Q: What is the target, and where does the binder sit on it?

A: The target is NADH dehydrogenase [ubiquinone] 1 alpha subcomplex assembly factor 3 from Pseudomonadota, or possibly one domain of it. The site combines helical surface, neighbouring strands and loops, and has both hydrophobic and charged side chains. Every structure and binding outcome here is computed, not measured.

Q: The target sequence is: MHIQQDETTATYQIKRYEPGKIWINEACYEQSVIIRPHQLIVPWEPNQFADLTTRHFESLYDNKPDILLLGTGEISAIPSDDLLQELWQKGIGIEFMDSRRACFTYTVLAAEERNVAACIIIQ

The starting design, a 77-residue minibinder, is: SREELMKALSRLTAIIGKAHGLSEEEQRQAREFALKKFAVKDKAFKAKHGGPPLSETETAAVLINFLLQFPDELAAQ

The two are predicted to dock like this:
Amino acid sequence: MHIQQDETTATYQIKRYEPGKIWINEACYEQSVIIRPHQLIVPWEPNQFADLTTRHFESLYDNKPDILLLGTGEISAIPSDDLLQELWQKGIGIEFMDSRRACFTYTVLAAEERNVAACIIIQ
Amino acid sequence: SREELMKALSRLTAIIGKAHGLSEEEQRQAREFALKKFAVKDKAFKAKHGGPPLSETETAAVLINFLLQFPDELAAQ
Repeated sequence: MHIQQDETTATYQIKRYEPGKIWINEACYEQSVIIRPHQLIVPWEPNQFADLTTRHFESLYDNKPDILLLGTGEISAIPSDDLLQELWQKGIGIEFMDSRRACFTYTVLAAEERNVAACIIIQ
Repeated sequence: SREELMKALSRLTAIIGKAHGLSEEEQRQAREFALKKFAVKDKAFKAKHGGPPLSETETAAVLINFLLQFPDELAAQ
């Protein structure tokens, strides 16, 4: 059996997700995060989806990802039109889903060396 | 293009199918499910923004999200 040892060049890899916990590399975090292949922001301020505002995404504006994945927590939720429109006007494409799907989607896209960022609500 | 979409869909379905243990028939159903959902979302996106089509990376993200919903959809039946 041949095992590929260089499937990703990302500095930060999501290893496991459970509601309330995310394992990135060798660490387990119990806080919301923003993860990119070469950048990790922890803690990310919002602990729950209802607290999200447009300002929570401002760190992305100077180095915009090709796609932003929003993990909305344990349950899938739809962001406000104001949030979606603001991100669109900043040139940021967004896809939203529950946080488990966001972690999986991020992992697939990051393994393809795509310019992806995931904002994961941990709860 | 449609050709590029179908190539991406096939590749992503194989990844998702392997991860979730989907049979070849279930993968075919997943592709049909995701393609139908993508067409609706793509049409709505173009109507709302009027701009260029979704990028390759955005398309991949959308397809993965719909493909991940298929196992839940199958279980709900």

How are its variants judged?

A: Each makes one substitution in the reference, meaning the best design so far, and is compared with it. The starting design is the first reference.

Q: Would alanine 60 to proline be expected to raise or lower binding?

A: Lower it, most likely. Ala60, in the binder's third helix, only grazes the target's Leu109 and Arg114. Proline packs against Arg114, and the binder's Ala61 gains contact with the target's Glu95, but the binder's Thr57 loses its hydrogen bond to Arg114 and its packing there and on Ile67. Proline lacks a backbone amide hydrogen, so it may distort this part of the helix.

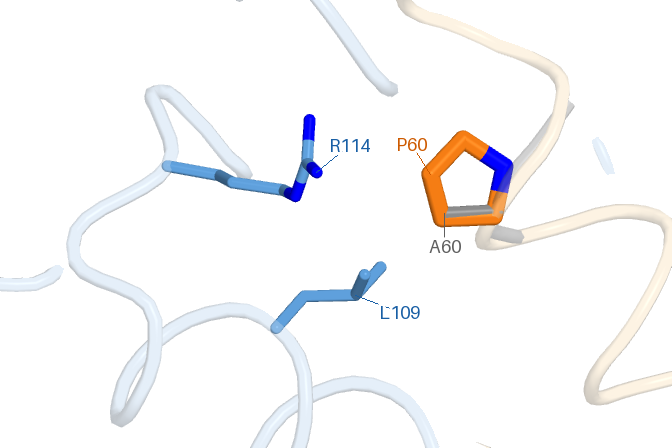
Alanine 60 to proline near the target's Leu109 and Arg114, with the old side chain gray, the new one orange and target residues blue. Only one of the repeated predictions is pictured each time, with dashes for its possible hydrogen bonds; the text counts only contacts that most of the models share.

Q: What happens to predicted affinity with isoleucine 15 to tryptophan?

A: It falls. Ile15, in the first helix, packs on the target's Val108. Tryptophan keeps that contact and also reaches Thr107, so the contacts alone do not explain the loss. The large ring may simply fit less comfortably.

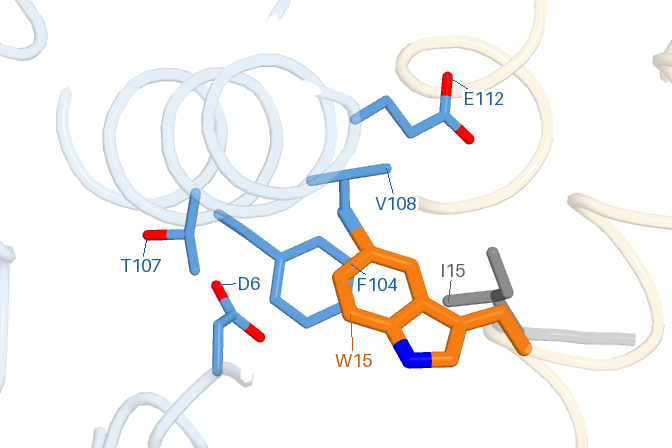
Isoleucine 15 to tryptophan, with the target's Asp6, Phe104, Thr107, Val108 and Glu112.

Q: Does leucine 68 to isoleucine hurt or help?

A: It is predicted to hurt. Either residue at this third-helix position packs on the target's Arg101 and Phe104, and the variant even adds contact between the binder's Ile64 and Phe104. No lost contact accounts for the result. Isoleucine branches closer to the backbone, which may suit the helix or the local packing less well.

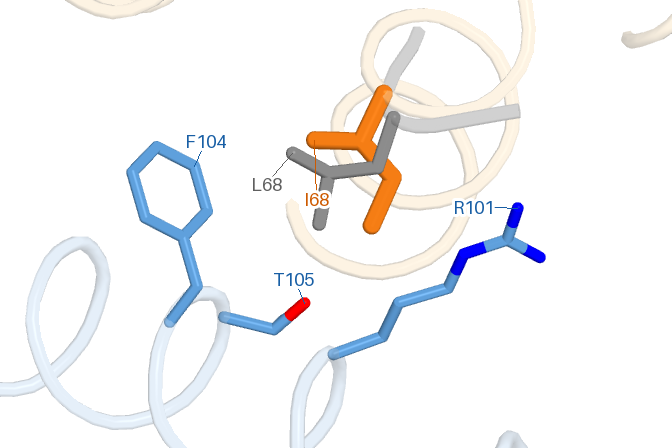
Leucine 68 to isoleucine, with the target's Arg101, Phe104 and Thr105.

Q: What happens to binding if we go with alanine 61 to proline?

A: It is predicted to get much weaker. Ala61, in the third helix, rests against the target's Ile67, whereas the proline variant has no reliable bound arrangement. Proline probably disrupts a helix that supplies much of the interface.

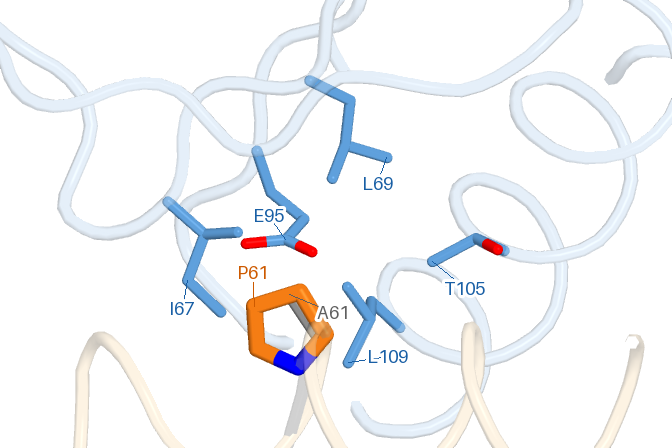
Alanine 61 to proline, with the target's Ile67, Leu69, Glu95, Thr105 and Leu109.

Q: Should threonine 57 to aspartate raise or lower binding?

A: Raise it, according to the predictions, and this variant becomes the reference. Thr57, early in the third helix, packs on the target's Asp66, Ile67 and Arg114 and hydrogen-bonds to Arg114. Aspartate still packs on Asp66 and Ile67 but forms a salt bridge with Arg114. The binder's Glu58 and Ala61 also gain contact with the target's Gly93 and Glu95, respectively. These gains apparently outweigh placing a negative charge near Asp66.

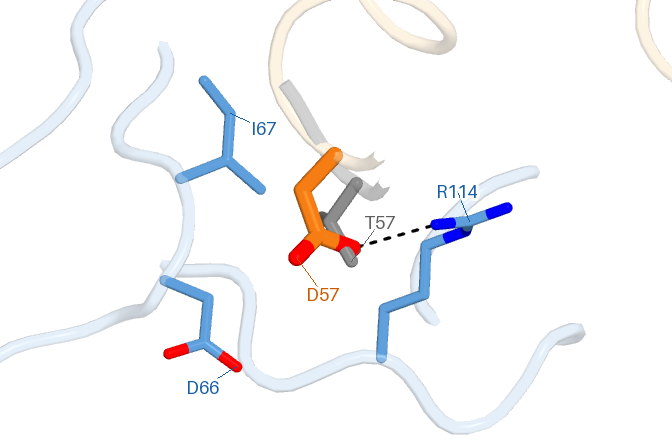
Threonine 57 to aspartate, with the target's Asp66, Ile67 and Arg114.

Q: With Asp57 in place, how does affinity respond to arginine 11 to alanine?

A: Predicted affinity falls sharply. Arg11, in the first helix, forms a salt bridge with the target's Glu112, although it also lies near the like-charged Arg114. Alanine has neither the charge nor the reach for that bridge, and no dependable complex emerges. The attraction seems to matter more than the repulsion.

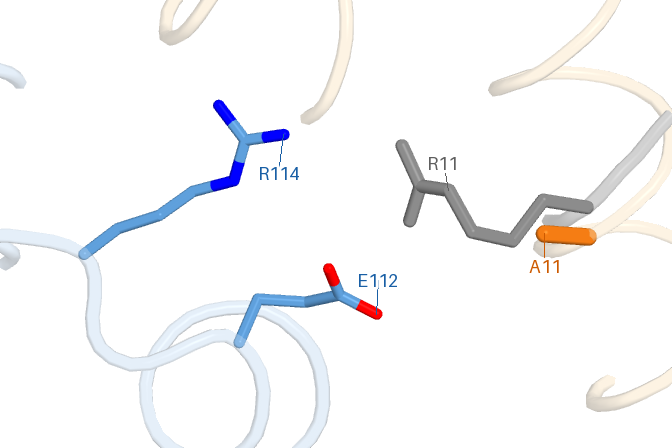
Arginine 11 to alanine, with the target's Glu112 and Arg114.

Q: Say whether isoleucine 64 to phenylalanine hurts or helps.

A: It hurts greatly in the predictions. From the third helix, Ile64 packs against the target's Thr105, Val108 and Leu109, a largely nonpolar helical patch. With phenylalanine, the binder cannot be placed with any certainty. The ring is hydrophobic too, but probably too bulky or the wrong shape.

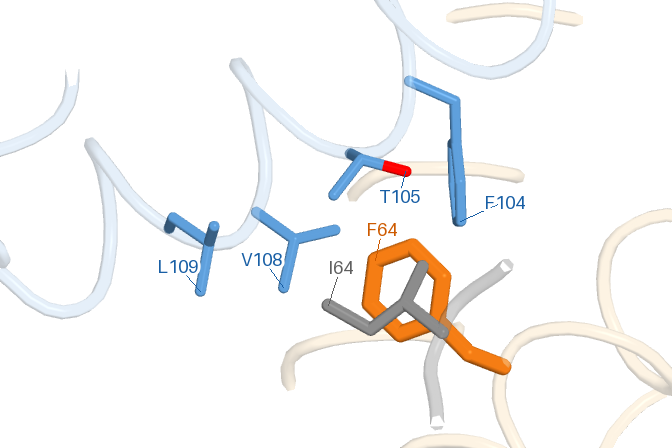
Isoleucine 64 to phenylalanine, with the target's Phe104, Thr105, Val108 and Leu109.

Q: And if we go with glutamine 69 to methionine?

A: Binding is expected to get much weaker. Gln69, in the third helix, lies against the target's Arg101, and the methionine variant yields no trustworthy complex. A polar amide may be a better neighbour for arginine, but that single packing contact does not explain so large a loss.

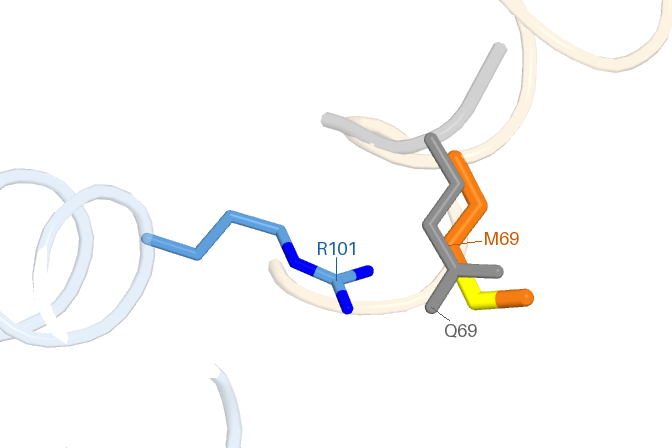
Glutamine 69 to methionine, with the target's Arg101.

Q: Would leucine 68 to asparagine be expected to raise or lower binding?

A: Lower it, and by a lot. Asparagine still touches the target's Arg101 and Phe104, but the binder shifts, and its Asn65 loses the hydrogen bond it makes to Arg101 in the reference. A polar amide is probably a poor partner for the Phe104 ring. Together with the milder loss for isoleucine, this suggests that both hydrophobicity and leucine's shape matter.

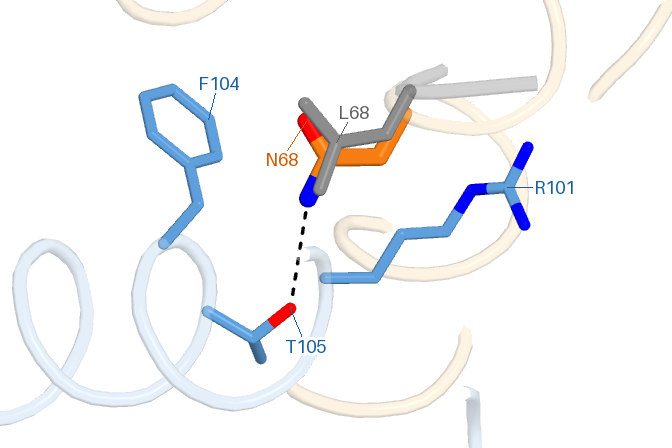
Leucine 68 to asparagine, with the target's Arg101, Phe104 and Thr105.

Q: What happens to affinity when phenylalanine 45 to aspartate is introduced?

A: Computed affinity falls. In the reference, Phe45 of the second helix only brushes the target's Trp88, and aspartate makes no consistent contact with the target. Even a light touch between aromatic rings may be useful, or the phenylalanine may support the binder's own fold.

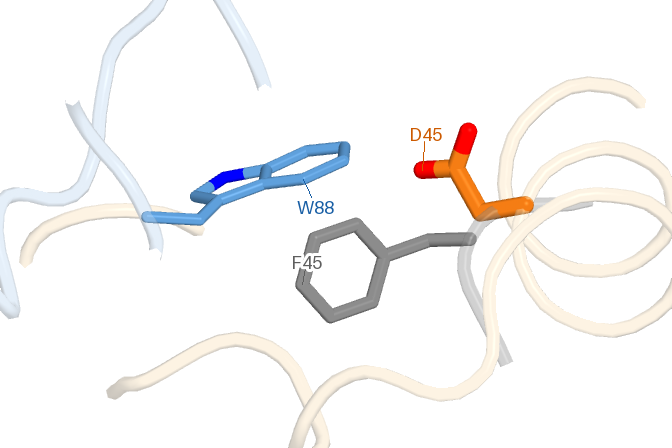
Phenylalanine 45 to aspartate, with the target's Trp88.

Q: Does asparagine 65 to valine hurt or help?

A: It is predicted to hurt a great deal. Asn65, in the third helix, packs on the target's Met97 and hydrogen-bonds to Arg101. Valine's side chain cannot form hydrogen bonds, and the variant finds no convincing way to sit on the target. Losing that polar link is a plausible cause.

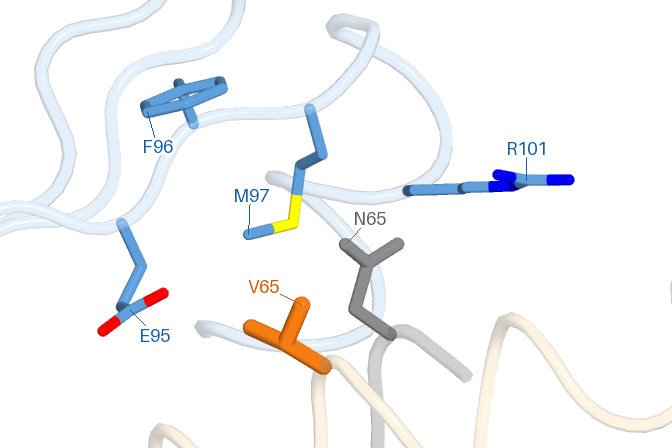
Asparagine 65 to valine, with the target's Glu95, Phe96, Met97 and Arg101.

Q: What happens to binding if we go with arginine 11 to asparagine?

A: It gets much weaker in the predictions. The salt bridge to the target's Glu112 disappears, asparagine holds no lasting contact of its own, and the binder's Ile15 comes off the target's Val108. As with alanine, a short neutral side chain seems unable to anchor the first helix.

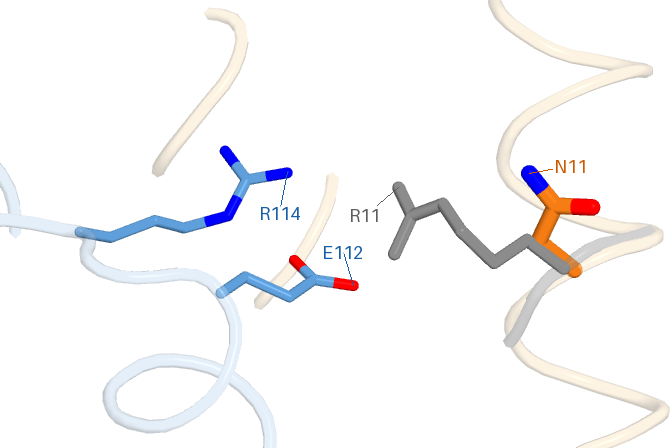
Arginine 11 to asparagine, with the target's Glu112 and Arg114.

Q: Is isoleucine 64 to asparagine expected to raise or lower binding?

A: Most likely lower it, steeply. Isoleucine's packing on the target's Thr105, Val108 and Leu109 gives way to a complex too uncertain to interpret. Asparagine is probably too polar for this patch. Given the phenylalanine result, the position appears to need both nonpolar chemistry and a close fit.

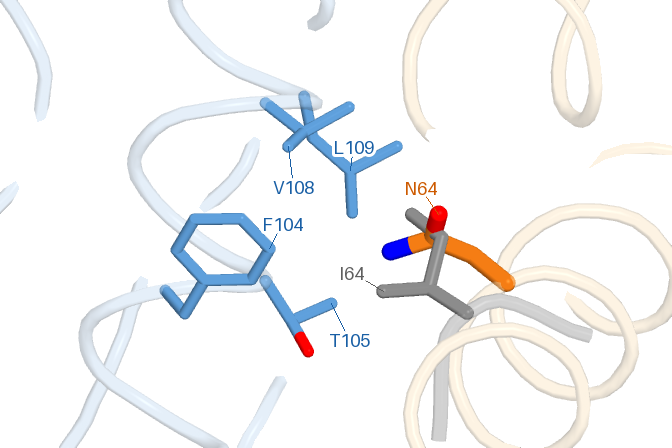
Isoleucine 64 to asparagine, with the target's Phe104, Thr105, Val108 and Leu109.

Q: What does valine 62 to isoleucine do to affinity?

A: Predicted affinity holds about steady, and the reference keeps valine. Both residues pack on the target's Glu95 from the third helix. The extra carbon finds no new partner and seems to cost little.

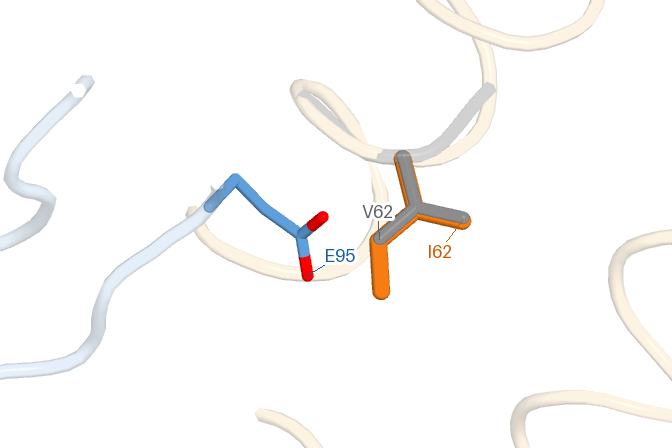
Valine 62 to isoleucine, with the target's Glu95.

Q: Say whether asparagine 65 to glutamine hurts or helps.

A: It hurts, by prediction. Glutamine gives up the hydrogen bond to the target's Arg101 and the packing on Met97, only skimming Glu95, Phe96 and Met97. The binder's Gln69 also leaves Arg101, and its Glu58 comes near the like-charged Glu95. New interactions, a salt bridge from the binder's Asp72 to Arg101 and packing of its Ile64 on Phe104, evidently do not compensate. Keeping an amide costs less than valine does, but asparagine's shorter reach seems to position it better.

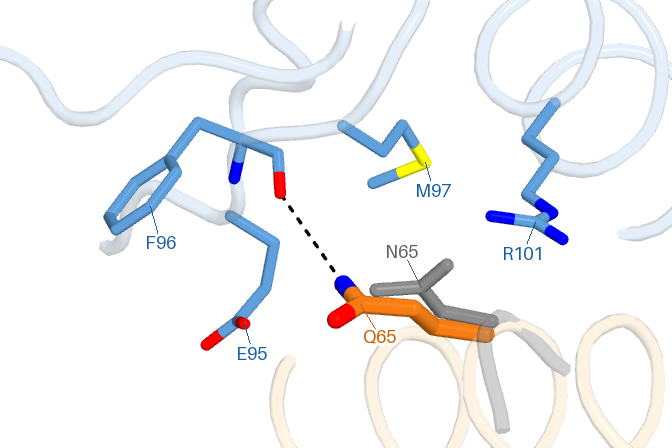
Asparagine 65 to glutamine, with the target's Glu95, Phe96, Met97 and Arg101.

Q: What happens to binding with leucine 12 to tyrosine?

A: It is predicted to improve, making this variant the reference. Leu12, in the first helix, scarcely reaches the target's Val108 and Glu112. Tyrosine packs on both and hydrogen-bonds to Glu112 and Arg114, while the binder's Glu56 gains a salt bridge with Arg114. A ring tipped with a hydroxyl plausibly suits this border between nonpolar and charged surface.

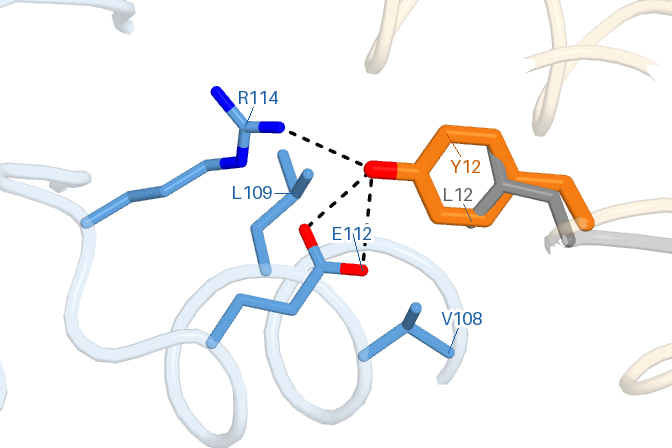
Leucine 12 to tyrosine, with the target's Val108, Leu109, Glu112 and Arg114.

Q: Which design comes out best overall?

A: The one carrying threonine 57 to aspartate and leucine 12 to tyrosine. It is predicted to bind far better than the starting design, with a confidently modelled interface. Its sequence is: SREELMKALSRYTAIIGKAHGLSEEEQRQAREFALKKFAVKDKAFKAKHGGPPLSEDETAAVLINFLLQFPDELAAQ

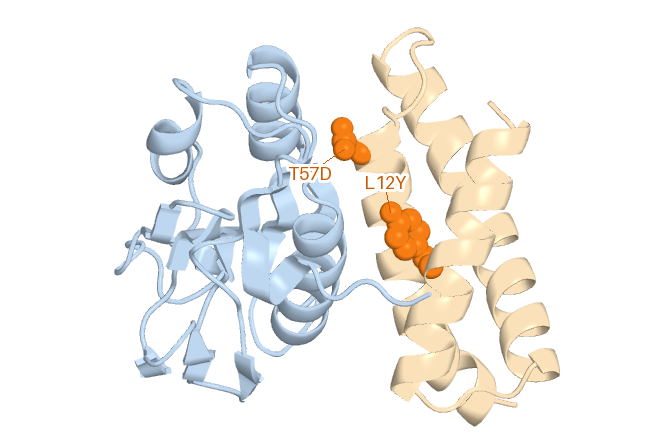
The final complex, with the target pale blue, the binder pale orange and the side chains that differ from the start as orange spheres.

Q: So what does this target want from a binder?

A: The predictions favor closely fitted aliphatic side chains against the target's helix: Ile64 on Thr105, Val108 and Leu109, Leu68 on Arg101 and Phe104, and Ile15 on Val108. Beside that patch they favor complementary charges and hydrogen bonds, with the binder's Arg11 pairing with Glu112, its Asp57 pairing with Arg114, and its Tyr12 reaching both.

They also favor the binder's short Asn65 amide, which in the final model hydrogen-bonds to the target's Glu95, Arg101 and Phe96 backbone. Gln69 beside the target's Arg101 and Phe45 beside its Trp88 appear worth keeping, while binder position 62 accepts valine or isoleucine.

In the binder, the predictions argue against proline at 60 or 61, bulky rings at 15 or 64, polar replacements at 64 or 68, short neutral residues at 11, and nonpolar replacements for the amides at 65 and 69. Even near matches, isoleucine at 68 and glutamine at 65, are predicted to weaken binding, so shape appears to matter alongside chemistry.